# Shaping a minibinder against lymphocyte antigen 86

The target was lymphocyte antigen 86 from Cypriniformes.

Target sequence: MKTYFNMLLFLILGLVQMDRAHSQDPQWPLHTICNSNKLTVTYRSCVISDPLQDVGVSFLPCPNKLTDPTTVRIAFILRQSITEFYSSIKLFLNGLHVWGVDEPLCLPQFPRFTFCGSRRGEMITFEMLIKSKVDLPLKGDFNLMVHGINQDGFQIACVNATLSFW

Starting binder: MILTPEEREKILNYARELLEDAKEKGVDPETIKEVWKVVKNLARLYVEFKSEDSEDSEDIDSEAEELVKELDQILKENYGLEL

Folding the sequences together gives this model.
């Protein structure tokens, strides 16, 4: 399996603190996708001023560690087309920025995924089996921030997750 | 090589920026050693992620360990720590 170990990066991060419309900004609900004695995973979709949407994320099954295989399911309604799609990923451990990556996921000549080229209004449901050879060795709270941006700079999806390893 | 030279240099520069931020925040050396274990494993995961089906597992491991070695050199040069 060529990408089976790392696609957790797709659940990933980019809190863009857009200027809120100054009333109390609504927050999307906090979702719990894992709550075992070894791993707790929660996430919340970011507040994105335009458009707003909650992103569906689940693990099946909930893993105890990164080396346990799990299927990640992602679902959202596409608010703008994606002929190009770029992810931005930041990982924090106890407030320290320990990793960041920007990945082009969709390019016109190299559409890596079946959702590349999808049009405004389509429902995106994406599943991927994730298994890593490598575990994260530290116990603690990781904060994962992921956002995706299309060719026009439009924020397609944004998720803020917390992974707590015991 | 699995990573392009640009991708490799981006990772190494990120690592240097992490250490500069840690110095500014006064993070103690023991904490940096623990964080660096995570950084190295994230680097290994990234090489795995960028690999293709045709890549030999030994080639993936070899390139990942070269990158990890460079990361440890950065820690030594920029924070004075060895693991």
């Amino acid at each position: 399996m060529k990408t089976y170990f790392n696609m957790l990066l797709f659940l990933i991060l980019g809190l863009v603190q857009m200027d809120r419309a100054h009333s109390q900004d609504p927050q999307w609900p906090l979702h719990t996708i894992c709550n075992s004695n070894k791993l707790t995973v929660t996430y919340r979709s970011c507040v994105i001023s335009d458009p707003l949407q909650d992103v569906g994320v689940s693990f099946l099954p909930c893993p105890n560690k990164l080396t346990d295989p799990t299927t990640v399911r992602i679902a959202f309604i596409l608010r703008q087309s994606i002929t190009e799609f770029y992810s931005s990923i930041k990982l924090f451990l106890n407030g320290l920025h320990v990793w960041g990556v920007d990945e082009p996921l969709c390019l016109p000549q190299f559409p890596r995924f079946t959702f590349c080229g999808s049009r405004r209004g389509e429902m995106i449901t994406f599943e991927m089996l994730i298994k890593s050879k490598v575990d994260l060795p530290l116990k603690g709270d990781f904060n994962l921030m992921v956002h995706g941006i299309n060719q026009d700079g439009f924020q397609i999806a944004c998720v803020n997750a917390t992974l707590s390893f015991w | 090589m699995i990573l392009t030279p640009e991708e490799r240099e981006k990772i190494l520069n990120y690592a240097r920026e992490l250490l500069e931020d840690a110095k500014e925040k006064g993070v103690d050396p023991e904490t940096i050693k623990e964080v660096w274990k995570v950084v190295k494993n994230l680097a290994r995961l990234y090489v795995e992620f960028k690999s293709e089906d045709s890549e030999d597992s030994e080639d993936i491991d070899s390139e990942a360990e070269e990158l990890v070695k460079e990361l440890d050199q950065i820690l030594k040069e920029n924070y004075g720590l060895e693991l």

All structures and binding changes were predicted by computer, not measured in the laboratory.

## Round 1

L18G/V35A/L45R/E48P was expected to hurt relative to the starting binder, the first parent. Shrinking Leu18 (helix 1) and Val35 (helix 2) loosened their hold on target Leu96 and Val98, and the binder shifted. Arg45 still met target Val134, but Pro48 may have strained helix 2.

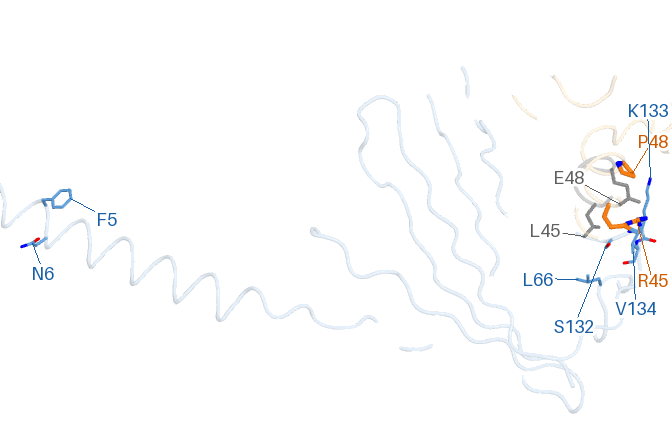
L45R/E48P beside target Ser132, Lys133 and Val134, with old side chains gray, new ones orange and target residues blue. These views use one predicted model apiece and draw its polar contacts as dashes; some don't hold up in repeat predictions, and the text doesn't count them.

## Round 2

The predicted effect of Y14K/E34D/A43E/F49L was strongly negative, and no reliable binding pose emerged. In the parent, Tyr14 (helix 1) and Ala43 (helix 2) both lay against target Trp99. Placing charges beside this largely nonpolar ring plausibly contributed.

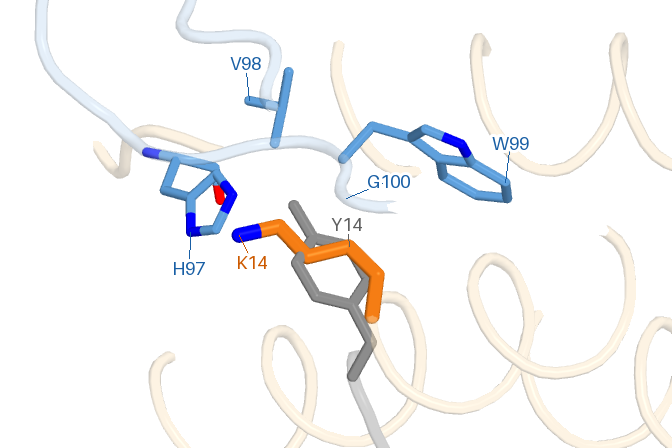
Y14K overlaid on the parent's pose, with target His97 to Gly100.

## Round 3

L18Q/R44Y/Y46A/E48Q was far inferior by the score. On helix 2, Tyr46 had covered target Trp99 and Val101 and hydrogen-bonded to target Glu103; alanine did neither. Polar Gln18 largely withdrew from target Leu96 and Val98. The binder moved, and new contacts from its Tyr44 and Gln48 did not compensate.

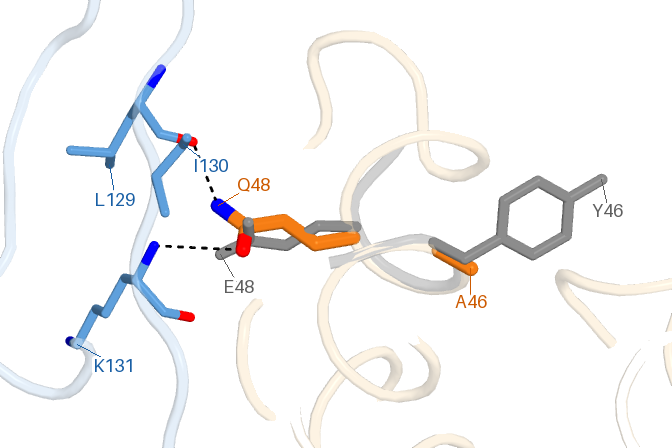
E48Q/Y46A with target Leu129 to Lys131, the parent overlaid on the new pose.

## Round 4

I11F/E34N/E48M/F49I was expected to hurt greatly. Phe11 on helix 1 stayed against target Trp99, and Met48 reached target Val134 and Leu136. However, the pose changed, and Asn34 and Ile49 on helix 2 lost target Leu138 and Glu103, respectively.

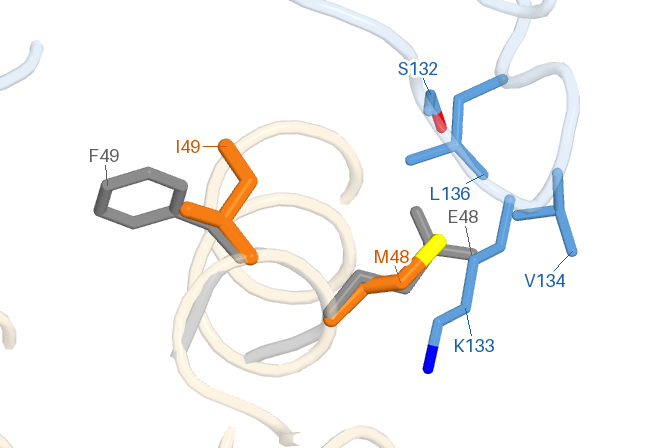
E48M/F49I with target Val134 and Leu136, the parent overlaid on the new pose.

## Round 5

For K10T/V35F/V38L/D53E, the predicted effect was strongly negative. On helix 2, Phe35 and Leu38 brought more bulk against target Val98, while Glu53 formed a salt bridge with target Arg112. Binder Ile11 left target Trp99, and hydrogen bonds to target Lys133 and Asp135 disappeared. No single cause was isolated.

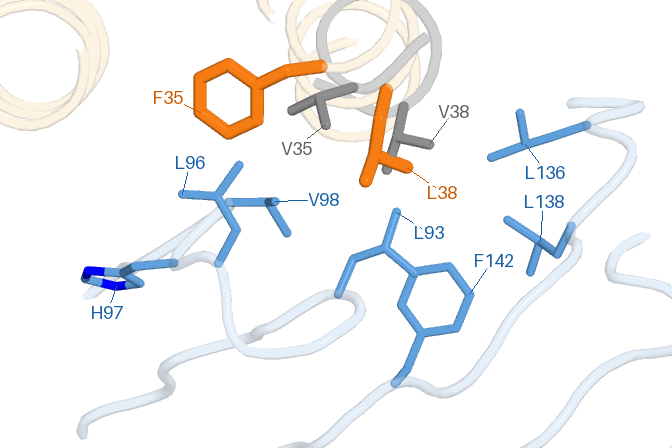
V38L/V35F among target Leu96, Val98 and Phe142.

## Round 6

I11V/L42V/E48P/F49L scored as inferior to the parent. Leu42 on helix 2 had spanned target Leu91, Trp99 and Leu136, whereas the shorter valine reached only Trp99. Leu49 lost target Glu103, and proline, lacking a backbone NH, may again have disturbed the helix.

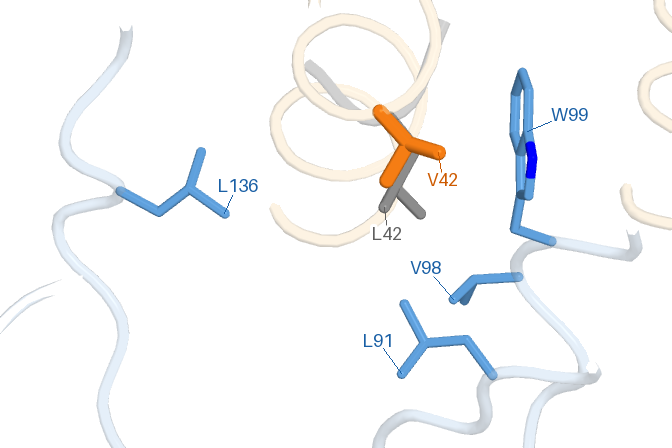
L42V with target Leu91, Trp99 and Leu136.

## Round 7

D21F/V38D was expected to hurt severely. Phe21 on helix 1 gained contact with target Leu96, but Asp38 put a carboxylate against target Leu93 and Phe142. Taking a charge out of water into such oily surroundings is costly, and was the likelier cause.

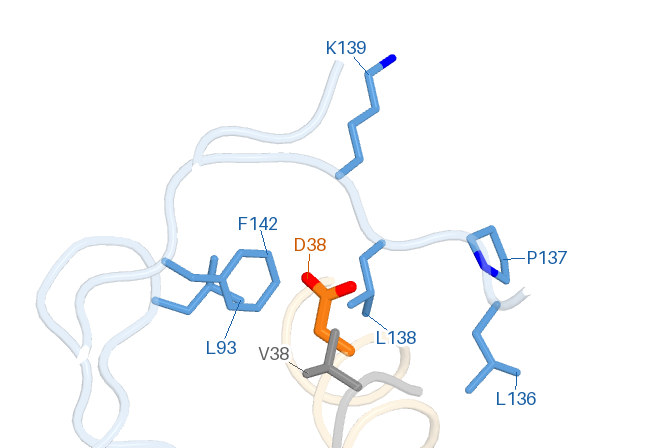
V38D among target Leu93, Leu138 and Phe142.

## Round 8

By the score, E34Q/L42Y/Y46S/D53Q was far inferior, and the binder could not be placed reliably. Both Leu42 and Tyr46 had rested on target Trp99. Tyrosine may have overfilled the first site, while serine removed the aromatic surface from the second.

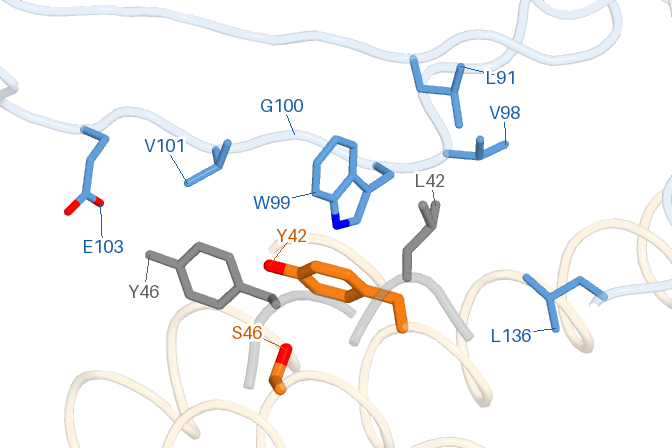
L42Y/Y46S with target Leu91, Trp99, Val101 and Glu103.

## Round 9

K37Y/E48R, both on helix 2, had a negative predicted effect. Tyr37 gained contact with target Leu136, but Arg48 brought positive charge near target Lys133, which also lost its hydrogen bond to binder Ser57. Repulsion offered a plausible explanation.

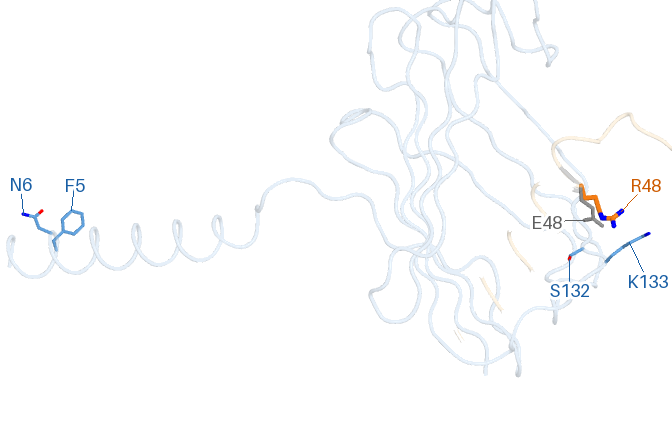
E48R near target Ser132 and Lys133.

## Round 10

E48Q/D53T was predicted to be neutral and was not kept. Gln48 hydrogen-bonded to the backbone of target Lys131 and Lys133, and Thr53 met target Arg112, while binder Ser57 lost its bond to Lys133. New contacts thus did not guarantee a gain.

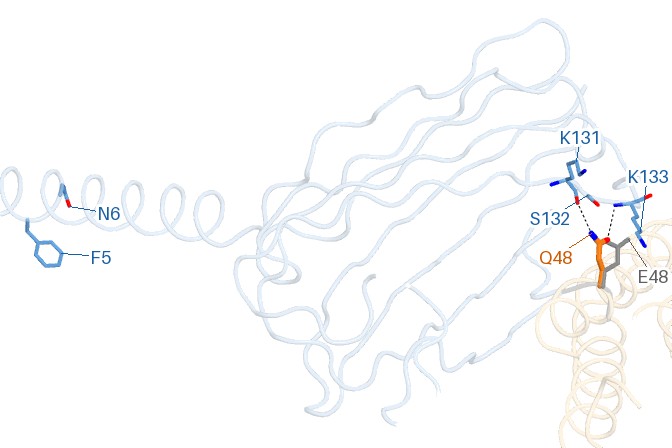
E48Q beside target Lys131 to Lys133.

## Round 11

V35I/L45A/F49I/S54V left the score essentially unchanged, so the parent stayed. Ala45 still reached target Val134, and Val54, in a loop, made no lasting contact. Ile35 only grazed target Leu96 and Val98, and Ile49 lost target Glu103, suggesting some tolerance at both positions.

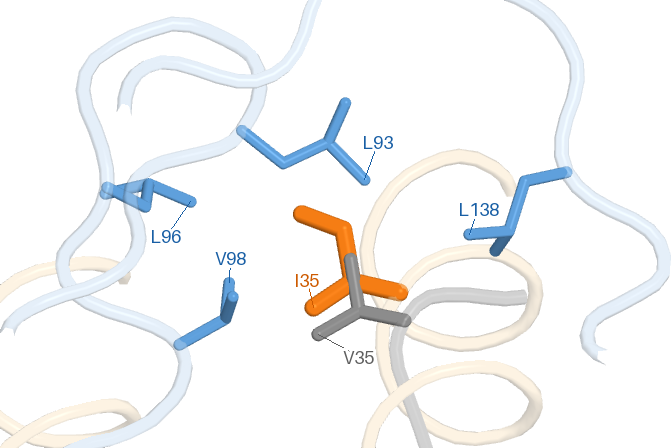
V35I near target Leu93, Leu96 and Val98.

## Round 12

The helix 1 pair K10F/K25V was expected to hurt. Both lysines had only brushed the target. Phe10 now lay against target Val101, while Val25 had no stable partner. The contacts did not explain the decline.

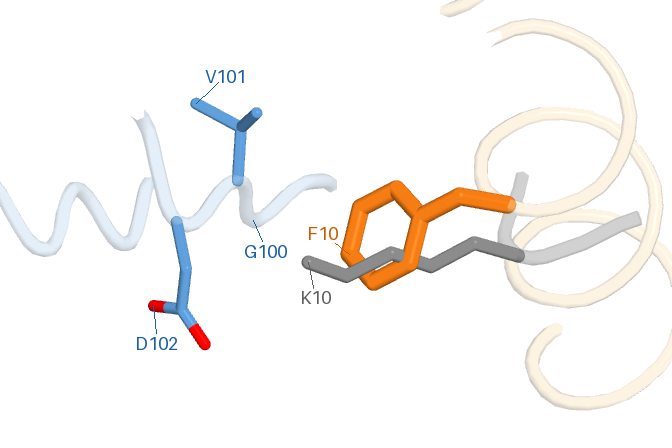
K10F beside target Gly100 to Asp102.

## Round 13

Y14I/N41Q was superior by the score and became the parent. Ile14 gave up tyrosine's hydrogen bonds to the target backbone from His97 to Trp99, but remained against Trp99. Gln41 on helix 2 preserved asparagine's contacts with target Val134, Asp135 and Pro137, and binder Val38 gained target Leu93. A compact hydrophobe may have suited position 14 better, although neither mutation was tested alone.

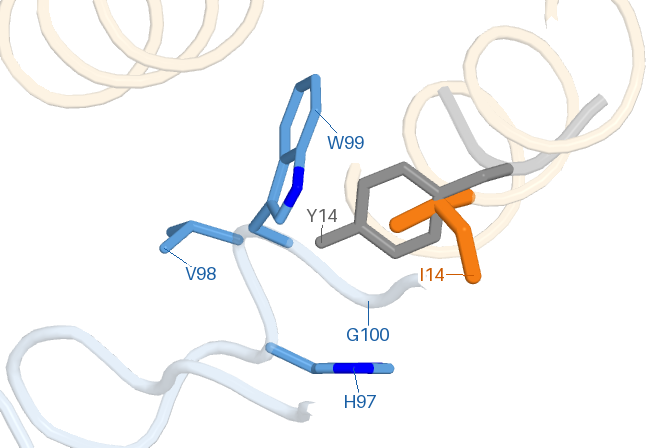
Y14I beside target His97 to Gly100.

## Round 14

Against this new parent, L18V/L45Y/K50Y/D61Y had a strongly negative predicted effect. It removed the salt bridges from Lys50 (helix 2) to target Glu103 and from Asp61 (helix 3) to target Lys133. The binder repositioned, with Tyr45 meeting target Phe5 and Leu66 in place of Val134. The charge pairs may have helped set its orientation.

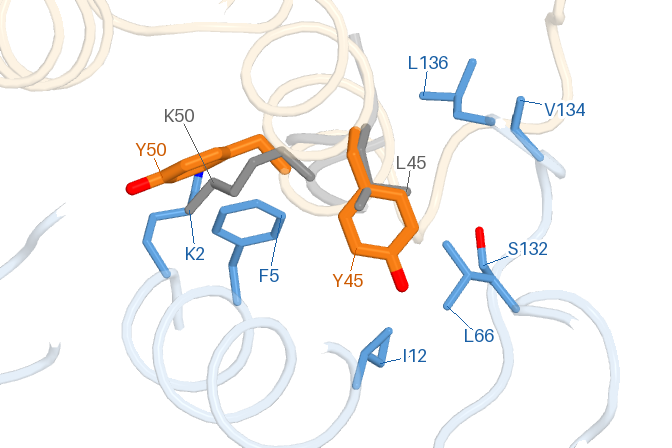
L45Y/K50Y with target Lys2, Phe5, Leu66 and Ser132, the parent overlaid on the new pose.

## Round 15

E7A/K10Q/K25R/L45E was expected to help and was carried forward. Ala7 on helix 1 removed a negative charge near target Glu103. Arg25 went beyond lysine's glancing contact, hydrogen-bonding to the backbone of target Gly95 and lying against Leu96. Glu45 traded packing against target Val134 for a hydrogen bond to Ser132, and binder Glu48 paired with target Lys133. Better polar matching probably outweighed the contacts lost by binder Val38 and Gln41.

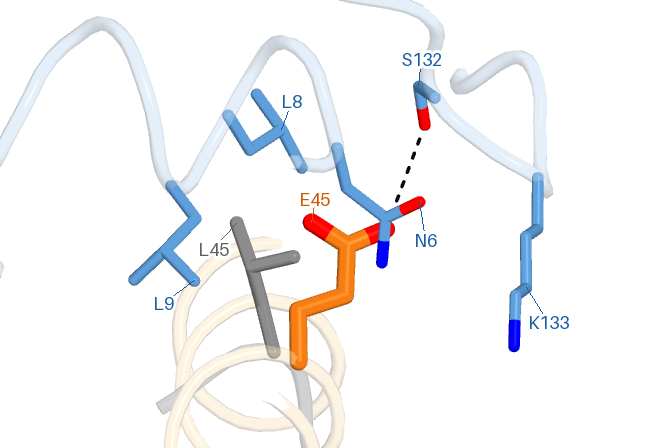
L45E near target Ser132 and Lys133, the parent overlaid on the new pose.

## Round 16

The predicted effect of E34Q/V38L/A43G/D53E was positive, and the mutations were kept. Unlike the shorter aspartate, Glu53 reached target Phe110 and formed a salt bridge with Arg112, despite target Glu103 nearby. Leu38 settled against target Val134 and Phe142, whereas valine had met Leu93, Leu136 and Leu138. Gln34 and Gly43 made only light contact. Since V38L/D53E also appeared in round 5, that loss may have come from K10T, V35F or the different parent.

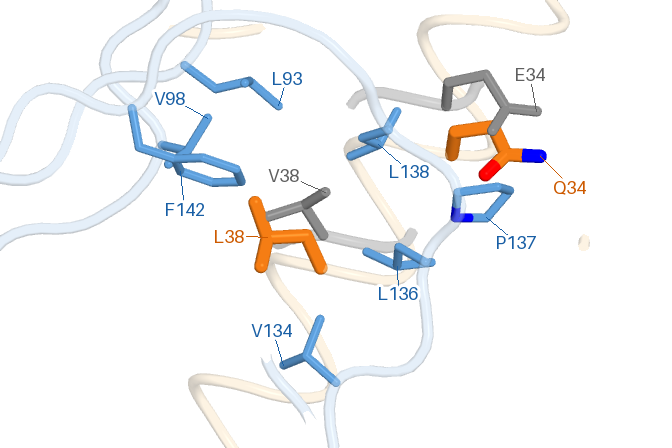
V38L/E34Q with target Val134, Leu136, Leu138 and Phe142.

## The resulting design

The round 16 design was the best overall, far superior to the start by the score, with a confidently predicted interface. It carried E7A/K10Q/Y14I/K25R/E34Q/V38L/N41Q/A43G/L45E/D53E.

Final binder: MILTPEAREQILNIARELLEDAKERGVDPETIKQVWKLVKQLGREYVEFKSEESEDSEDIDSEAEELVKELDQILKENYGLEL

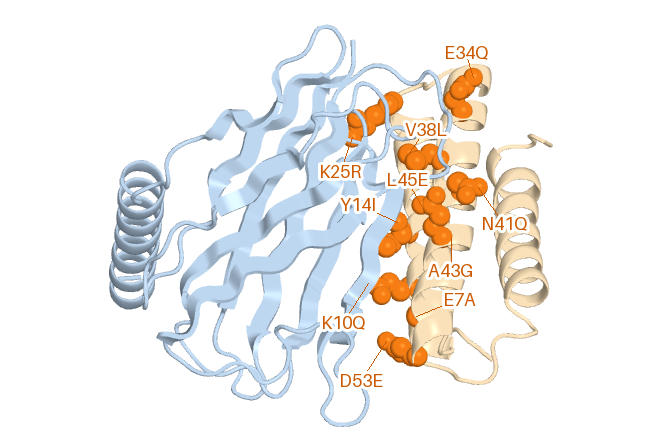
The final complex, with the target pale blue, the binder pale orange and side chains that differ from the start as orange spheres.

## What the predictions favored

The predictions favored a nonpolar binder face along the target strand from Leu96 to Val101. Aliphatic Ile11, Ile14, Leu18, Val39 and Leu42 supplied it, together with aromatic Tyr46, which also hydrogen-bonded to target Glu103. Binder Leu38 extended this face to target Val134 and Phe142.

Around that core, they favored long, complementary polar side chains on the binder: Arg25 for the target backbone at Asn94 and Gly95, Glu45 and Glu48 for target Lys133, Lys50 for target Glu103, and Glu52 and Glu53 for target Arg112.

Disfavored designs placed charge at binder positions 14, 38 or 43, trimmed Leu18 or Tyr46, resized Leu42, replaced Lys50 with tyrosine, or put proline or arginine at position 48. Because mutations always came in groups, each of these preferences remained an inference.